Q: A lone histidine sits among the hydrophobic and charged side chains of a mostly helical site on a DUF1330 domain-containing protein from a Chloroflexota bacterium. What does an 81-residue minibinder need to fit there?

The target sequence is MKSYVVIIDTEIRDADSLANMSNHVRDVVTRNHGEVLIRGGAITRSHGDADPPVRMTVVEFNSVEDANAVLEDPEVIELQQLRRQYATATMFIIDGV

The starting binder is SRLEELLDRSRAGTATPADRAEVIRLLRELRALPPSRYSVDDLMIVIALRRPMNEAPDVSEEDKRLVRELAAAMLPAVLSR

This is the structural model for those sequences.
């Protein structure tokens, strides 16, 4: 069962810095056999009562254990502290089909 | 930047002992700057360099410590802004 790390940005204060930060997380993602499926792709249609997120990141992993290993990595924890300077976000892990 | 290029080589697995020596030289220059001059980009690069420098057999223990201590000093300085 695949597992996904999802970042939902609701406010972006510095988009260029966010784009740059994702490059630095890539090493940790690769070490844990992750694949970036979505990284700030344009949201071209939105339906429903709630506003869509401003930006979305989705990284696919082979297992929840691999996804957790990324979130627990000290480098990721440090980079997430920096990320909070540039965006307001929610981050979670969710099962695939 | 030159540090970014060297990090890219490390990520690609093509970094040489000479590249790592150049990293250490550049990090000493960065360390000499006032903390107010530390950039977020440089901090992210230093954070990313810790593991490959720590794992390299041609990097002395003193130089491995430099990388770790620099990251530890830079992070709170950048976050406090």

A: The binder meets the site mainly through helices 3 and 4, with some help from helix 1. Every structure and outcome here is a computational prediction, and none comes from an experiment.

Q: The first round substitutes M44E/R51Y in binder helix 3. M44 lies against target M21, H24 and L79, and R51 against the like-charged target R31. What happens?

A: Predicted affinity is about the same, so the parent sequence, meaning the best design so far, stays. E44 touches target M21 and L82 and hydrogen-bonds to Y86. Y51 keeps the target R31 contact and adds a backbone hydrogen bond with E75. Binder D41 loses its hydrogen bond to target N20, so gains and losses may cancel.

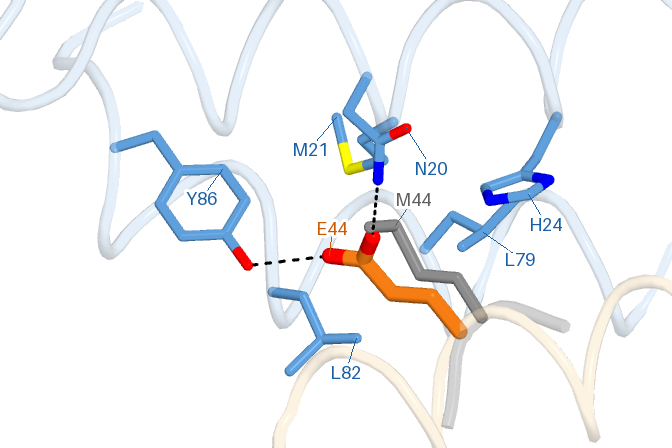
M44E near target M21, H24, L79, L82 and Y86, with the old side chain gray, the new one orange and target residues blue. These views use one predicted model apiece and draw its polar contacts as dashes; a bond that most other predictions lack is treated as absent in the text.

Q: Next door, L43 rests on target L82. What does L43E do?

A: Predicted affinity falls sharply, and no reliable bound arrangement emerges. A carboxylate probably pays too much to shed its water against a leucine.

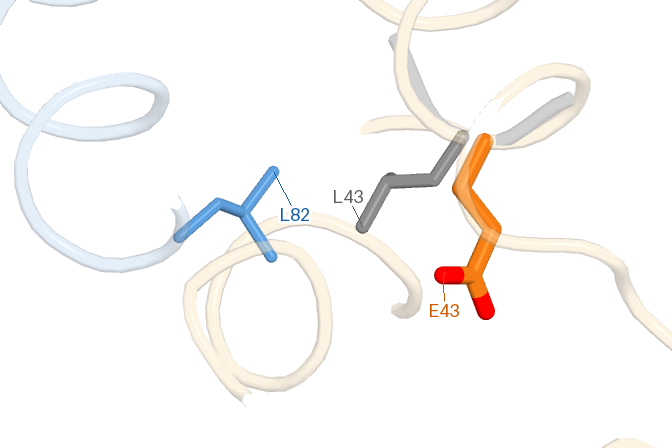
L43E overlaid on the parent pose, beside target L82.

Q: And A48S, where the helix 3 alanine only grazes target H24?

A: Predicted affinity holds level, and the substitution is not kept. S48 hydrogen-bonds to target H24, as does the backbone of binder M44. These bonds may only repay the cost of displacing water.

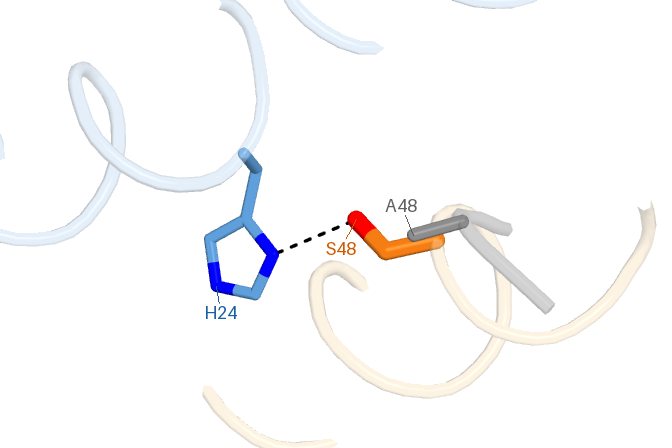
A48S beside target H24.

Q: In helix 1, R11 leans on target D27 and forms a salt bridge with it. How does R11K fare?

A: There is little change in predicted affinity, and the parent sequence stands. Lysine makes the same contacts, suggesting that either positive side chain serves.

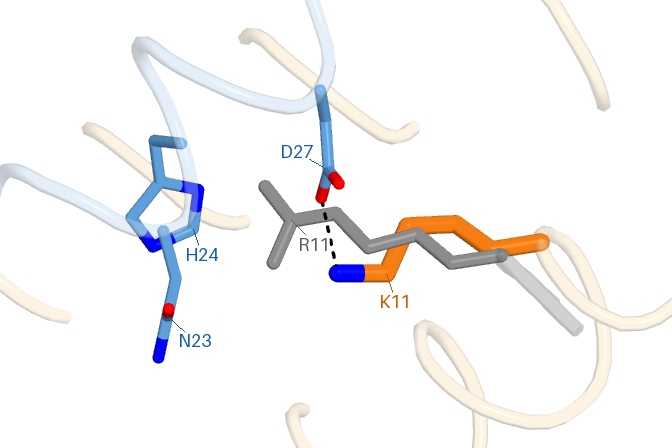
R11K with target N23, H24 and D27.

Q: What about R11K/I47V, which also shortens the helix 3 isoleucine lying against target E75?

A: Predicted affinity is far lower, with no dependable placement of the binder. Since R11K alone is neutral, I47V is the likely cause, perhaps because valine leaves a gap in the interface.

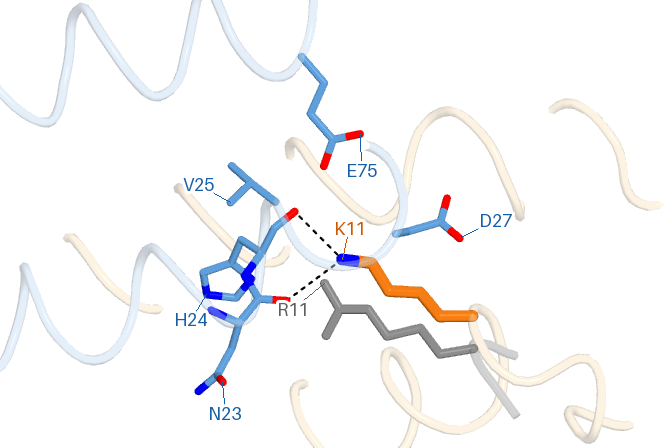
R11K with target N23, H24, V25, D27 and E75.

Q: Helix 4 sets L75 against target E78 and L82. What follows from L75D?

A: A steep fall in predicted affinity, and the complex becomes uncertain. Aspartate presumably removes hydrophobic cover from target L82 while repelling E78.

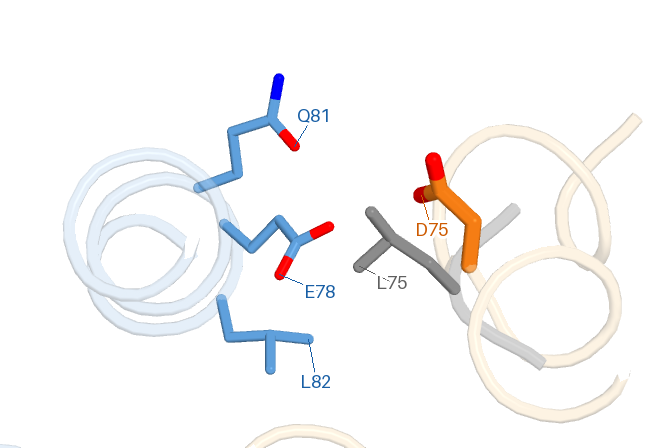
L75D overlaid on the parent pose, near target E78, Q81 and L82.

Q: L7 in helix 1 brushes target H24, and R51 still adjoins target R31. How does L7M/R51K compare?

A: Its predicted affinity is lower. M7 makes fuller contact with target H24, and K51 stays against target R31. Those contacts don't explain the loss, and neither substitution is isolated.

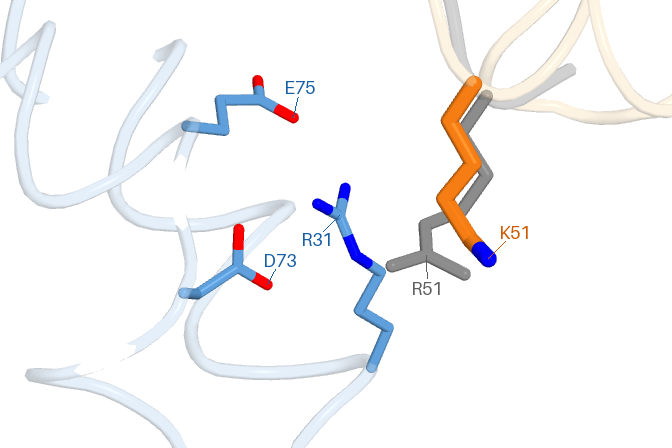
R51K with target R31, D73 and E75.

Q: P76 in helix 4 has no lasting target contact, and the terminal R81 just reaches target Q85. What does P76A/R81Q give?

A: Predicted affinity falls. Neither new residue holds on to the target. Replacing proline could reshape the end of the helix, but that is conjecture.

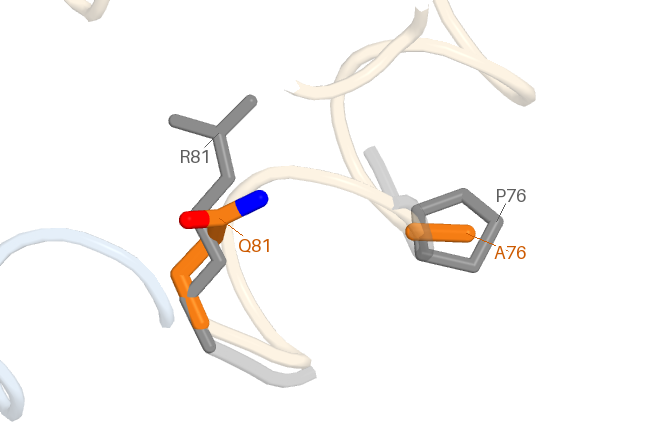
P76A/R81Q, with no target residue close enough to draw.

Q: L33 is in a binder loop and makes no persistent contact with the target. What about L33A?

A: Here predicted affinity is lower. Alanine makes no such contact either, so the leucine may be supporting the binder's own fold.

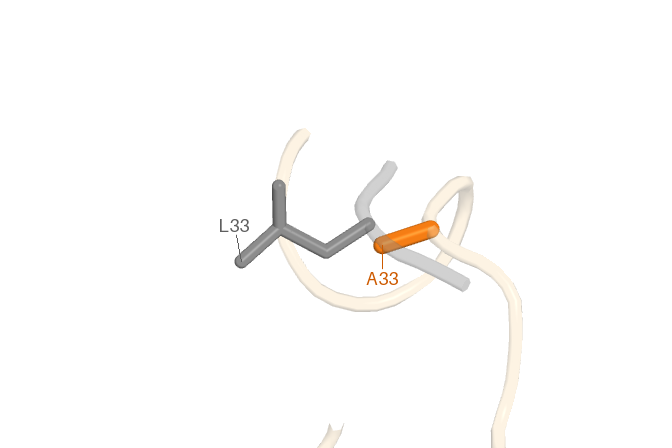
L33A, with no target residue in drawing range.

Q: R50 in helix 3 forms a salt bridge with target E78. How does R50K turn out?

A: It lowers predicted affinity. The bridge survives and binder I47 gains contact with target L79, so the cause is unclear. Arginine's broader charged group may pair better with this glutamate.

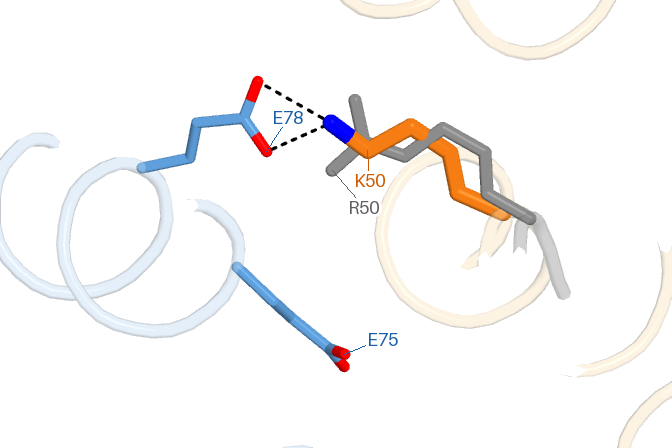
R50K with target E75 and E78.

Q: P17E/R65Q changes helices 2 and 4 at positions with no regular target contact. What is the result?

A: Predicted affinity rises, and this becomes the parent sequence. Neither new residue engages the target, and binder R11 even loses its contact and salt bridge with target D27. The benefit may come from helix stability or overall charge, and it can't be assigned to either substitution.

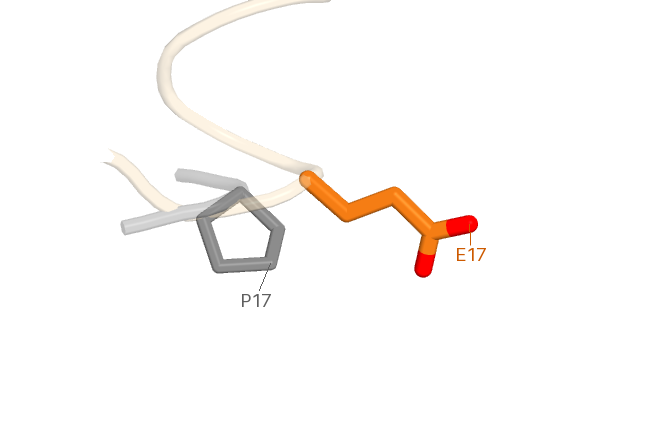
P17E, with no target residue near enough to show.

Q: In this parent, I47 touches target E75 and E78, and L75 touches target E78 and L82. What does I47N/L75N do?

A: Predicted affinity drops a long way, leaving no trustworthy model of the complex. Short polar amides probably cannot replace the hydrophobic packing, in keeping with the earlier rounds at both positions.

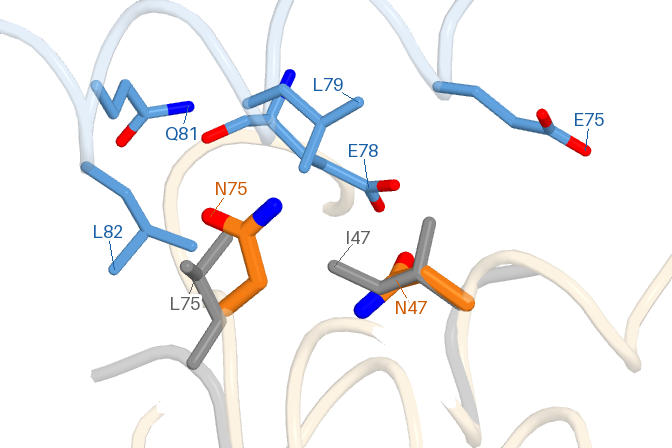
I47N/L75N overlaid on the parent pose, with target E75, E78, L79 and L82.

Q: R51L/V78I replaces the arginine beside target R31 and a helix 4 valine that skims target L82 and Q85. How does it fare?

A: Predicted affinity is much lower, and the binder finds no convincing position. Leucine removes a like-charge pairing, but perhaps also an attraction to nearby target D73 and E75. Tyrosine is tolerated at 51 alongside M44E, though, so charge may not be essential, and crowding by I78 could contribute.

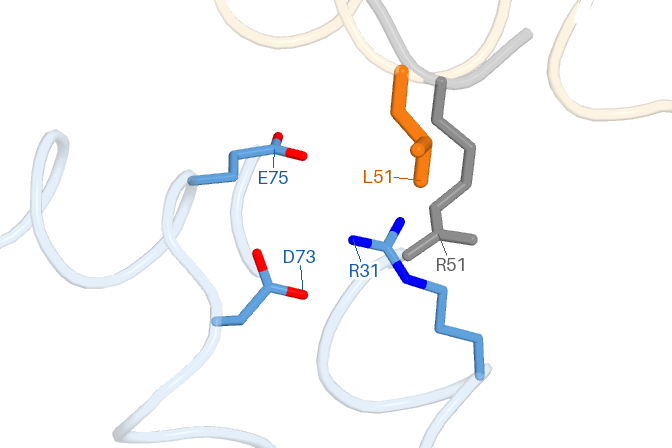
R51L with target R31, D73 and E75.

Q: On helix 3, V40 lightly touches target Y86, and A48 now grazes target E75. What comes of V40H/A48S?

A: Predicted affinity is higher, and both substitutions enter the parent sequence. H40 lies against target Y86 and hydrogen-bonds to it, S48 hydrogen-bonds to target H24, and binder R11 regains its bridge to target D27. A48S is neutral in the earlier parent, which points to the histidine, a ring able to offer tyrosine both packing and a polar partner. The two may also cooperate.

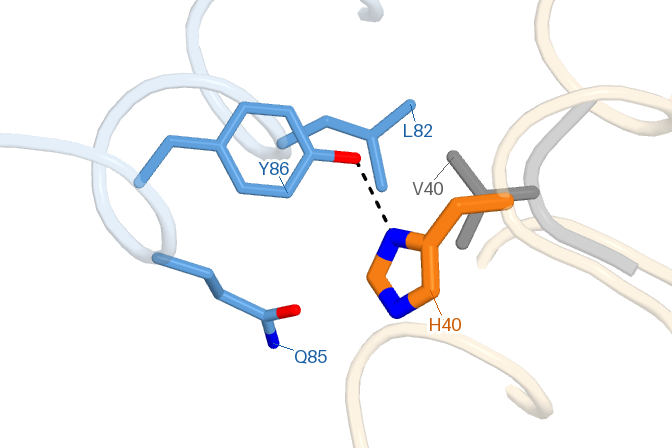
V40H with target L82, Q85 and Y86.

Q: H40Y/I47L changes that partner of target Y86, along with the isoleucine now against target E75 and L79. What happens?

A: The fall in predicted affinity is large, and no bound geometry is credible. Tyrosine may be too long, or leucine may branch in the wrong place, and this round can't separate the two.

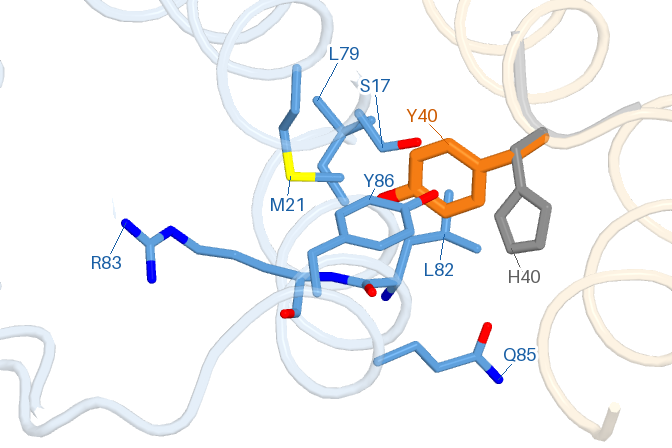
H40Y overlaid on the parent pose, near target M21, L82, Q85 and Y86.

Q: E17P/H40V restores two starting residues. E17 has no stable target contact, while H40 bonds to target Y86. What is the effect?

A: Predicted affinity is far lower. V40 touches target Y86 without the hydrogen bond, and P17 stays out of the interface. Binder M44 loses contact with target Y86, binder I45 with target H24, and binder L79 loses its backbone hydrogen bond with target Q85. This suggests that E17, H40 or both help seat the wider interface.

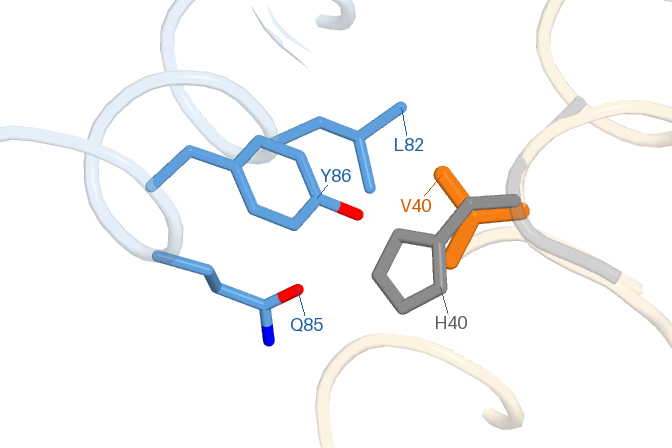
H40V with target L82, Q85 and Y86.

Q: In helix 3, L43 meets target L82 and I45 meets target H24. How about L43F/I45A?

A: Predicted affinity falls heavily. F43 still touches target L82, but A45 hardly reaches H24. Despite new hydrogen bonds to target Q85, binder L75 loses target L82 and binder M44 loses target Y86. The ring may displace its neighbors, and the alanine may leave a gap.

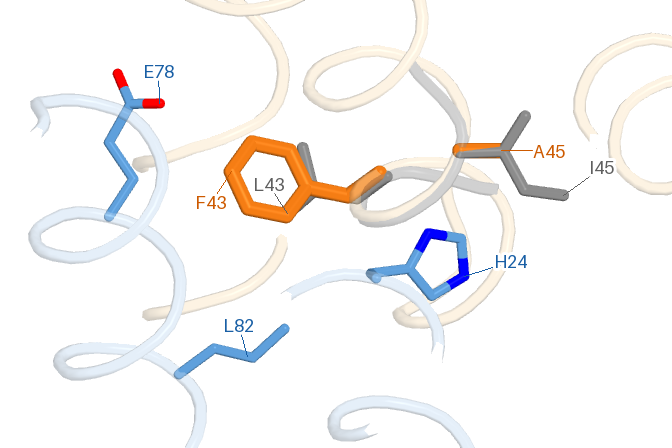
L43F/I45A with target H24, E78 and L82.

Q: And H40V/L43A, which shrinks the residues facing target Y86 and L82?

A: Predicted affinity is lower, so the parent sequence stays. V40 touches target L82, Q85 and Y86 but lacks histidine's hydrogen bond, and A43 still reaches target L82. Binder D41 trades its bond to target N20 for a backbone bond with Y86, and binder M44 loses its backbone bond with target H24. The smaller side chains may let helix 3 settle less favorably.

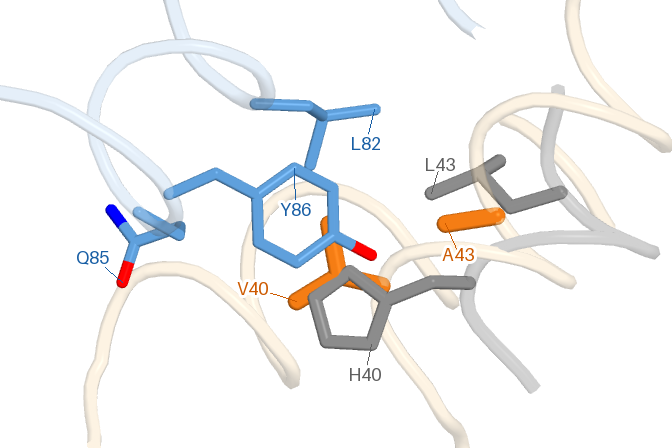
H40V/L43A with target L82, Q85 and Y86.

Q: A71 in helix 4 has no consistent target contact. What does A71V bring?

A: Predicted affinity rises, and the substitution is kept. V71 only brushes target E78, which hardly explains the gain. It may fill space at the interface edge or steady helix 4.

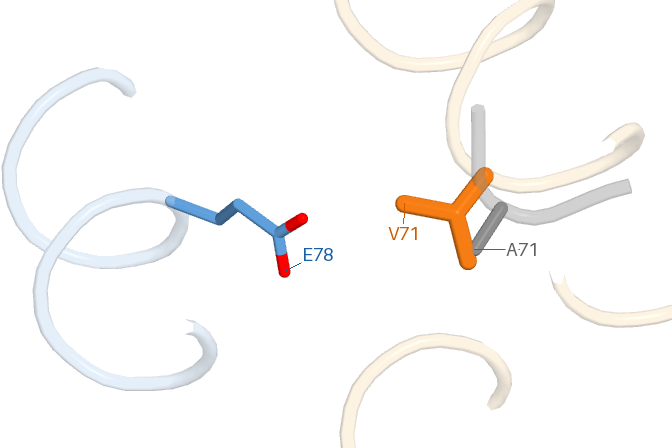
A71V beside target E78.

Q: Which design is best overall?

A: The one carrying P17E/V40H/A48S/R65Q/A71V, with a confidently modelled interface and far higher predicted affinity than the start. Its sequence is SRLEELLDRSRAGTATEADRAEVIRLLRELRALPPSRYSHDDLMIVISLRRPMNEAPDVSEEDKQLVRELVAAMLPAVLSR

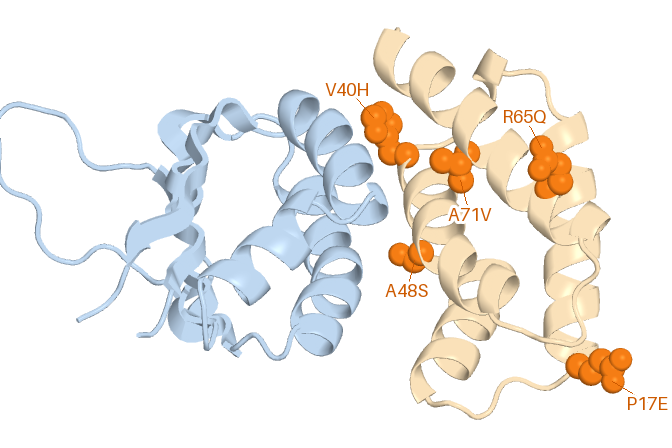
The whole final complex, with the target pale blue, the binder pale orange and side chains that differ from the start as orange spheres.

Q: So what does this target want from a binder?

A: The predictions favor a closely fitted hydrophobic center. Binder L43, L75 and L79 gather around target L82, binder I47 covers target E75 and L79, and binder I45 meets target H24. Binder M44 spans target M21, H24, L79 and Y86, although glutamate is tolerated there alongside R51Y.

Around that center, they favor polar partners: binder H40 for target Y86, S48 for target H24, D41 for target N20, and arginine over lysine at 50 for target E78. Binder R51 bridges to target D73 and E75 despite neighboring R31, and either arginine or lysine at 11 suits target D27. Binder V71 and the E17/Q65 pair are favored with little or no direct contact.

They disfavor acidic residues at binder 43 and 75, and trimming L33. Every variant replacing I47 or H40 also has lower predicted affinity, though each carries a second substitution, so even similar side chains deserve caution there.